The target is a SnoaL-like polyketide cyclase from Bacteroidota, possibly a single domain of the protein.

Target sequence: MSNKRELDNLSPVEKVLHFWNNVWSPPYNLDLIDELMVEDFIITNSGKDIIGRDNFKAWVAGFLKTVTDSKLENLEIFESKDGTRVVSRWKFTGYHNGMFGITPNGKPIELTGTAIWEIRDNKLAHNWVERSAFEVYKQLI

Starting nanobody (numbered sequentially, not by an antibody scheme): QVQLVESGGGLVQAGGSLRLSCAASGFTYRPTNMAWYRQAPGKEREWVAAISVILGSTKYADSVKGRFTISRDNAKNTVYLQMNSLKPEDTAVYYCYVNAVREYWGQGTQVTVSA

Backbone model:
Amino acid sequence: MSNKRELDNLSPVEKVLHFWNNVWSPPYNLDLIDELMVEDFIITNSGKDIIGRDNFKAWVAGFLKTVTDSKLENLEIFESKDGTRVVSRWKFTGYHNGMFGITPNGKPIELTGTAIWEIRDNKLAHNWVERSAFEVYKQLI
Amino acid sequence: QVQLVESGGGLVQAGGSLRLSCAASGFTYRPTNMAWYRQAPGKEREWVAAISVILGSTKYADSVKGRFTISRDNAKNTVYLQMNSLKPEDTAVYYCYVNAVREYWGQGTQVTVSA
Repeated sequence: MSNKRELDNLSPVEKVLHFWNNVWSPPYNLDLIDELMVEDFIITNSGKDIIGRDNFKAWVAGFLKTVTDSKLENLEIFESKDGTRVVSRWKFTGYHNGMFGITPNGKPIELTGTAIWEIRDNKLAHNWVERSAFEVYKQLI
Repeated sequence: QVQLVESGGGLVQAGGSLRLSCAASGFTYRPTNMAWYRQAPGKEREWVAAISVILGSTKYADSVKGRFTISRDNAKNTVYLQMNSLKPEDTAVYYCYVNAVREYWGQGTQVTVSA
């Protein structure tokens, strides 16, 4: 009950911080996706869309299995004047456990990213993200 | 400007209990999650327990599940670790962790569990 009111009162930046800090780092609370995002949520990752909040949640769960001891660090975050966009720069670290379909070998990884988030209906609606995936892929093969 | 004040460590016999506290202040953005980590001599720092501020969801390392309980007081920005059924292998420096835009670490408090 009180959690719903606190969720509704989060600023655009705070919504993104709660997502980054609780889903991609301990406690890895994927249920926040259900609370923070609209049902028709879209992530566009390097030009490819995952459409739907439930599909996105499944993708996140799958990705997190490929990196052990994972942790996300916020490098820079700010919102547009009208509160409809959040810009986020981040660094994701951990140990390789199957990223990109590559055989696990426990190598430390550092994946950086820059994202623009859309806010709609007081929730996260779209994430456009570019990540250093190619550089990490090259290091792992 | 951000300050973490840890307390509650000490020496205890195996099977005993301790309660750690960490009071956090000075944040521009409210904390999003809090945790306890520990580091035994000669070992890597490891997470022990974490709590989501907004939903209250918790997660525990397998080695402490069922024995340790993390909780928080949102009004005081204080996180607690209730440690029961302590074992000598729980001996470590315990670090408070609080995250908002960036993460902050306490200075650590020693927990020593004698056989």

All structures here are computer models, and the binding effects are predicted from them, not measured.

The first variant is T32Q in the binder's CDR1, where threonine rests against target L17, H18 and N21 and hydrogen-bonds to N21 and N22. The short version: likely much worse binding. The variant has no reliable pose, perhaps because glutamine is too long for this snug site.

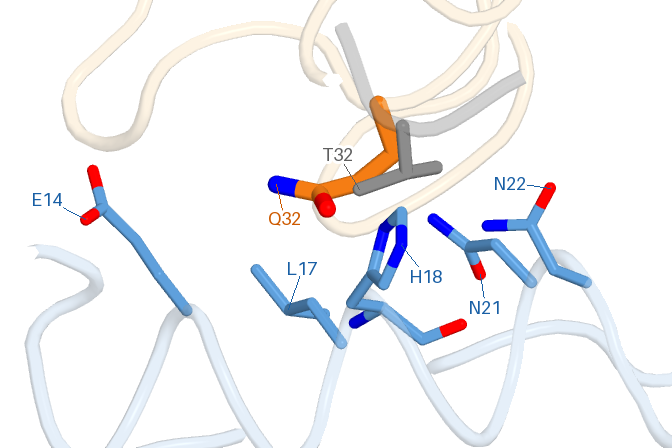
T32Q (old side chain gray, new one orange) beside target E14, L17, H18, N21 and N22 (blue). Throughout, dashed lines are the polar contacts of just the one model drawn; some don't hold up in repeat predictions, and the text doesn't count them.

Next comes G56N/A100S. G56 in CDR2 makes no lasting contact, and the backbone of A100 in CDR3 hydrogen-bonds to target N21. There is reason to expect stronger binding, and this becomes the best design so far. S100 keeps that bond and N56 stays clear of the target. Binder R30 gains a bond to target N9 while other contacts lapse, so neither mutation clearly explains the gain.

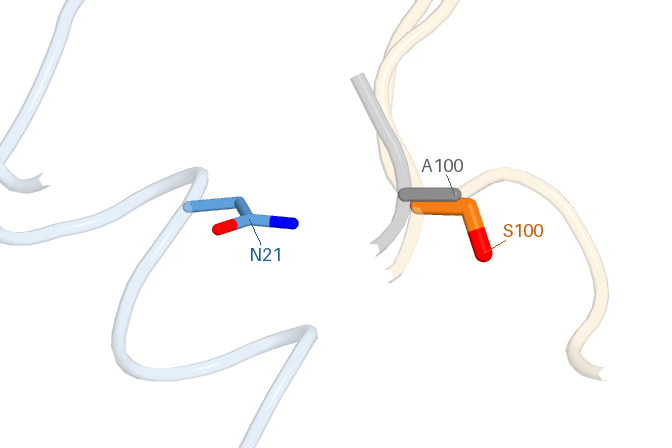
A100S beside target N21.

I54L alters a CDR2 residue that lies against target E6, L7, L10, H18 and L32. In the model the change seems to help, and it is carried forward. Leucine meets target E6, L32 and L36. Its branch sits farther from the backbone, which may suit this largely hydrophobic patch.

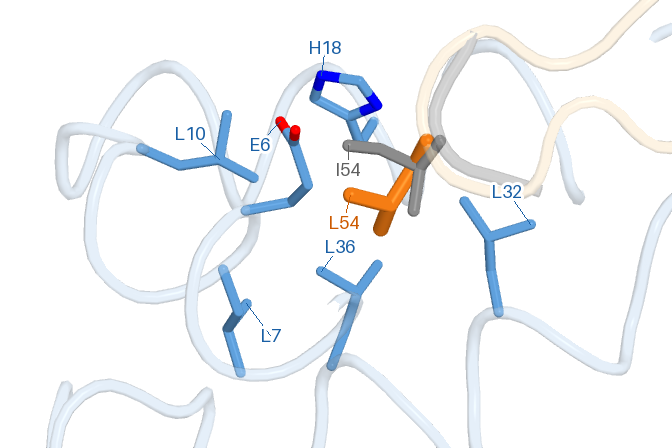
I54L among target E6, L7, L10, H18, L32 and L36.

S100Q/V101Q replaces CDR3 residues whose backbones hydrogen-bond to target N21 and N74, respectively. Put simply, it is predicted to stick far less tightly than the best design so far. No dependable pose emerges. The longer side chains may keep the loop's backbone from its partners, though either mutation could be responsible.

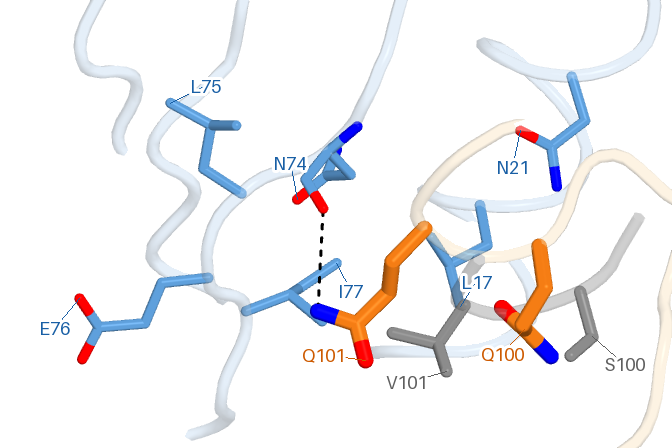
S100Q/V101Q near target L17, N21, N74 and I77.

S57F/S100W changes a CDR2 serine that hydrogen-bonds to target N29, along with the CDR3 serine at target N21. Predicted target engagement is sharply reduced. The model cannot place this binder with confidence. Crowding at position 100 would fit the previous variant too, but F57 may share the blame.

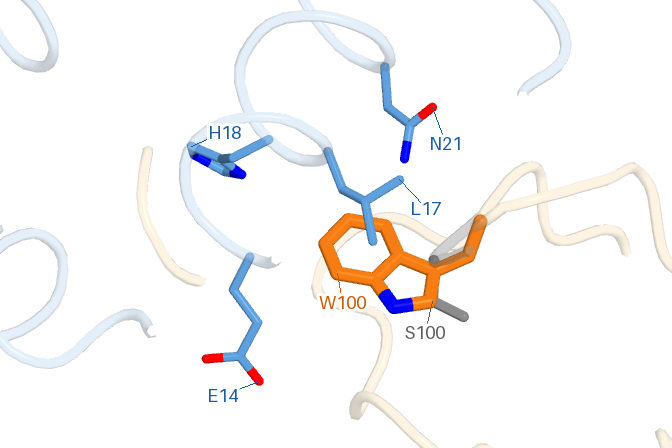
S100W near target E14, L17, H18 and N21.

In S52G/L55F, both in CDR2, the old serine grazes target N22, N29 and L32, and the old leucine lies against target D31, L32 and E35. The short version: likely better binding, and a new best design so far. F55 covers target S2, L32 and E35, while G52 only brushes N22 and P27. Binder N33 regains a bond to the backbone of target N21, and binder L54 reaches target H18. Glycine may let the loop settle while the ring adds buried surface.

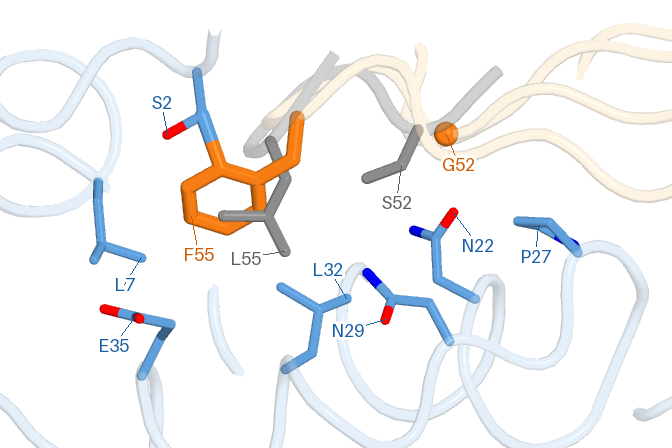
S52G/L55F with target S2, N22, P27, L32 and E35.

A50Y mutates a CDR2 alanine that sits against target P26 and P27. There is reason to expect weaker binding than with the best design so far. Tyrosine keeps P27 and hydrogen-bonds to target N22, but binder N33 loses its bonds to the backbone of target N21 and P26. The ring probably displaces more than it adds.

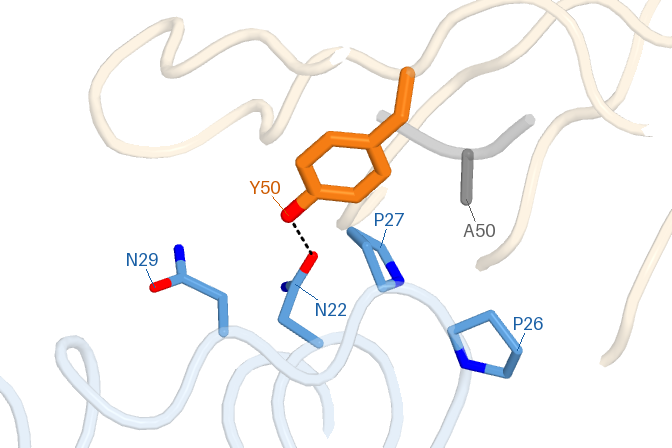
A50Y beside target N22, P26, P27 and N29.

L54H/N99I replaces the leucine now nestled against target E6, L10 and H18, and a CDR3 asparagine that hydrogen-bonds to target N21. The change seems to hurt badly in the prediction. No trustworthy pose is found. Histidine brings polarity to a greasy patch and isoleucine has no side-chain hydrogen bond to offer, so either could be the cause.

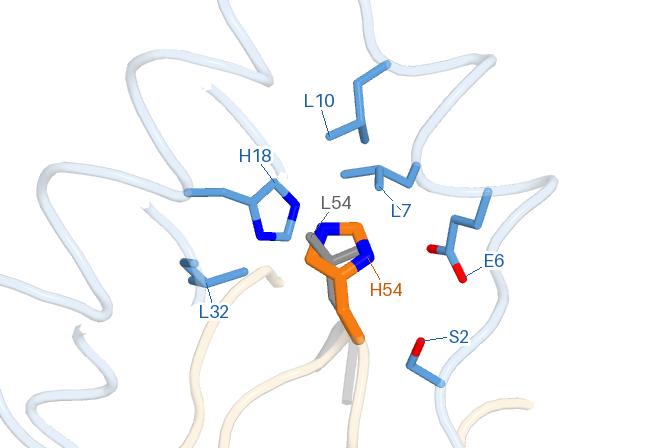
L54H, laid onto the earlier design's pose, among target E6, L7, L10, H18 and L32.

L54I/F55G changes that same leucine and the phenylalanine covering target S2, L32 and E35. Put simply, the binder is expected to hold on much less tightly. I54 keeps the leucine's partners and adds target L7, but G55 merely skims target N3. Lost packing at 55 is a plausible cause, although isoleucine has already fared worse than leucine at 54.

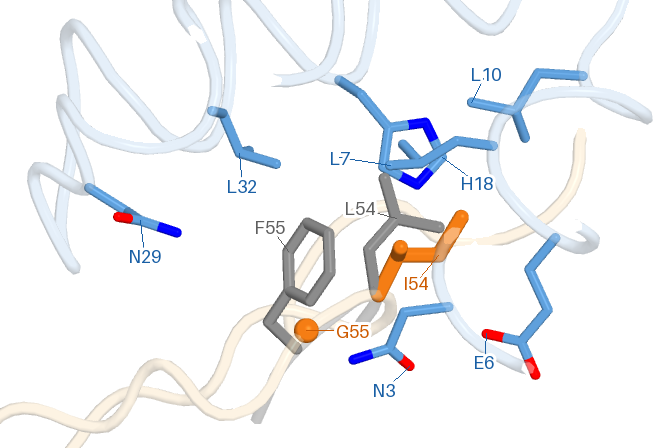
L54I/F55G with target N3, E6, L7, L10, H18 and L32.

F55H/E103Q pairs another replacement of that phenylalanine with one in CDR3, where E103 forms a salt bridge with target K71 but sits near the like-charged target E73. Computed engagement falls below that of the best design so far. H55 retains target S2 and L32, loses E35 and hydrogen-bonds to N29. Q103 bonds to the backbone of target L72, and binder N99 loses its bond to target N21. The new bonds may not repay the lost bond and salt bridge, but the mutations cannot be judged separately.

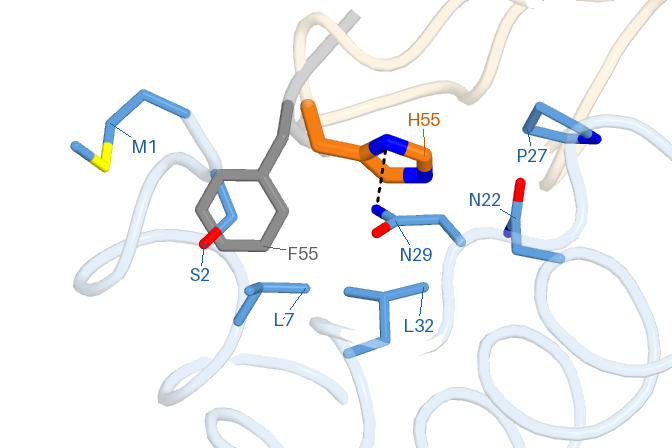
F55H near target S2, N29 and L32.

Y97S alters a CDR3 tyrosine that only brushes target K71. The short version: likely no change, so Y97 stays. Serine makes no lasting contact. Binder Y37 picks up a bond to target K71 while binder N99 loses its bond to target N21, and these shifts may cancel.

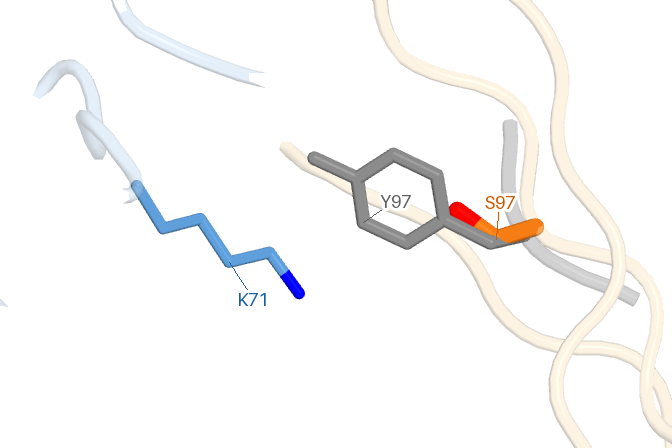
Y97S beside target K71.

A50F/F55D replaces the alanine at target P26 and P27 and the phenylalanine at target S2, L32 and E35. There is reason to expect neither stronger nor weaker binding, and the pair is not kept. F50 contacts both prolines, though binder N33 again loses its bond to target P26. D55 keeps target S2 and L32 and bonds to N29, and binder R30 gains bonds to target N9 and E14. Gains may offset losses, and position 55 appears able to take a charge.

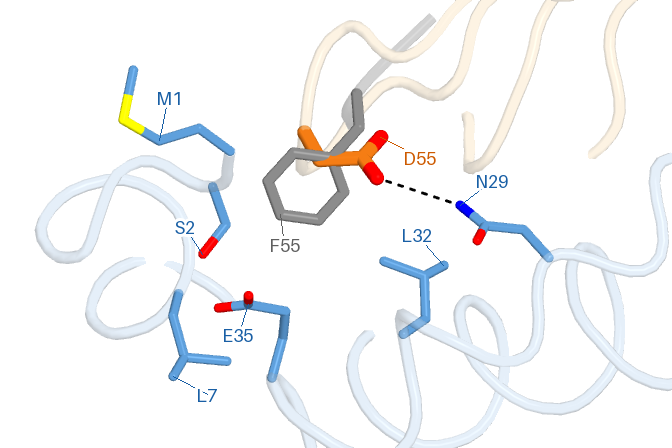
F55D near target S2, N29, L32 and E35.

G52S restores the starting serine where glycine lightly touches target N22 and P27. The change seems to hurt predicted binding. Serine hydrogen-bonds to N22, but binder N33 loses its bond to the backbone of target N21, and binder S57 slips off target N29. This suggests that glycine contributes to the earlier S52G/L55F gain, perhaps by leaving its neighbors room.

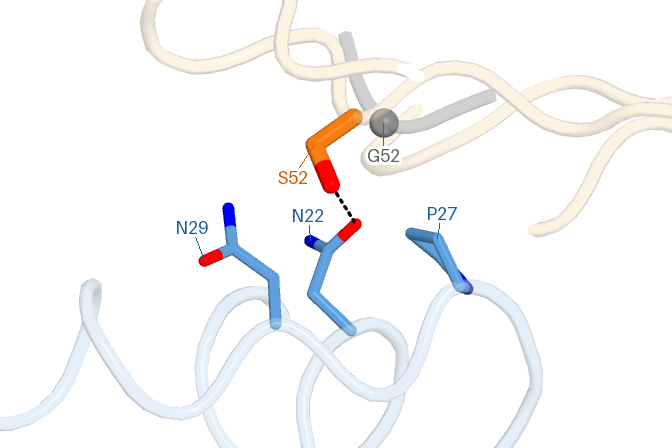
G52S beside target N22, P27 and N29.

R30N/F55L changes a CDR1 arginine that forms a salt bridge with target E14, and returns the phenylalanine at target S2, L32 and E35 to leucine. Put simply, the binder is predicted to stick about as before, and neither mutation is kept. Binder N30 has no lasting contact, L55 meets target N3 and L32, and binder S57 bonds to target N29. Neither the salt bridge nor the ring looks essential, though opposing effects could be hidden.

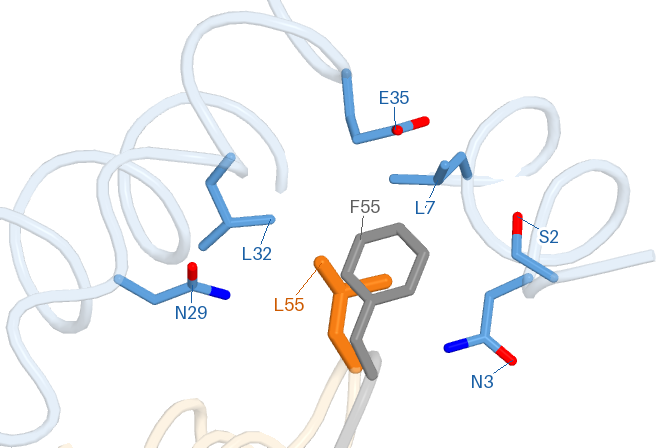
F55L near target S2, N3, L32 and E35.

L54S mutates, on its own, the leucine against target E6, L10 and H18. Modelled engagement is greatly reduced relative to the best design so far. Serine hydrogen-bonds to H18 but no longer reaches E6 or L10, and binder N99 loses its bond to target N21. A small polar group apparently cannot replace hydrophobic bulk here.

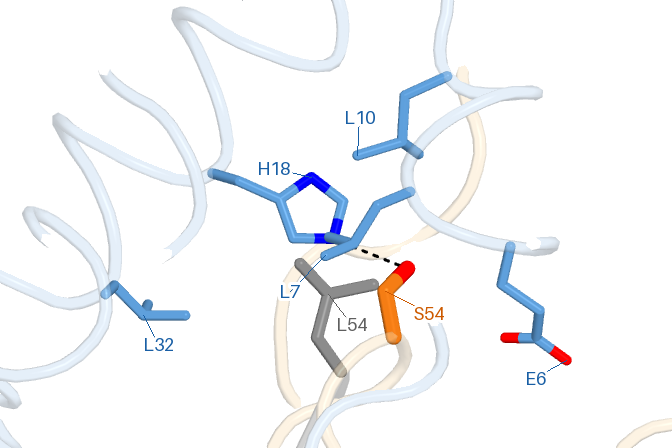
L54S among target E6, L7, L10, H18 and L32.

K59R changes a CDR2 lysine lying against target P27. The short version: likely no change, and lysine stays. Arginine also reaches target Y28, but both side chains are long and positive and probably serve much the same role.

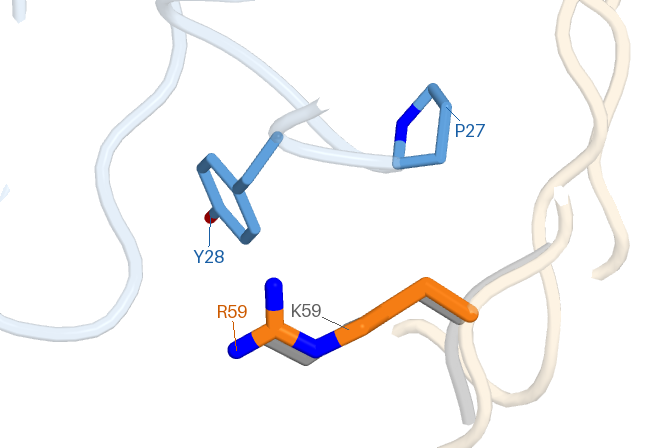
K59R beside target P27 and Y28.

The best design overall carries S52G/I54L/L55F/G56N/A100S. It has a confidently modelled interface and is predicted to bind far better than the starting nanobody.

Final sequence: QVQLVESGGGLVQAGGSLRLSCAASGFTYRPTNMAWYRQAPGKEREWVAAIGVLFNSTKYADSVKGRFTISRDNAKNTVYLQMNSLKPEDTAVYYCYVNSVREYWGQGTQVTVSA

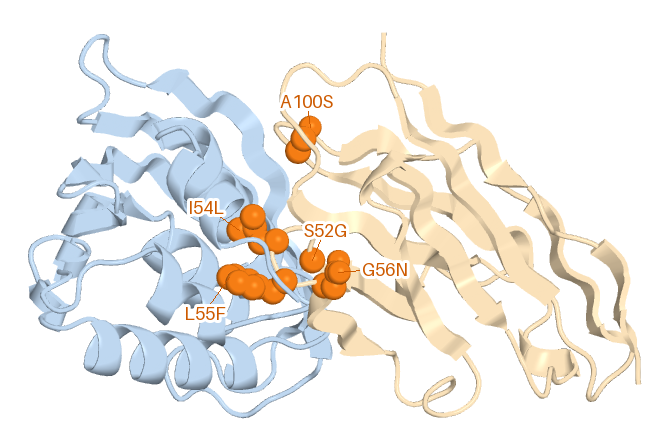
The final complex, with the target pale blue, the binder pale orange and side chains that differ from the start as orange spheres.

The predictions favor a binder that surrounds target N21 with compact hydrogen-bonding residues: T32, N33, N99 and the backbone of S100. They also favor a hydrophobic side chain at binder position 54, with leucine the best of those tried, against target E6, L10 and H18. Small residues suit the stretch near target N22, P26 and P27, namely alanine at binder position 50 and glycine at 52. Binder Y29 rests against target V13, E14 and L17 but is never varied, and E103 is worth keeping opposite target K71, though it is not tested alone.

Binder position 55 appears to want a side chain that reaches target L32, but not necessarily an aromatic one, and positions 30, 59 and 97 seem tolerant. The predictions argue against glutamine at 32, tyrosine at 50 and serine at 52 or 54 and, on evidence from paired mutations only, against bulk at 100 and glycine at 55. A new hydrogen bond is no gain in itself, since those formed by Y50, S52 and S54 all come with lost bonds to target N21 and weaker predicted binding.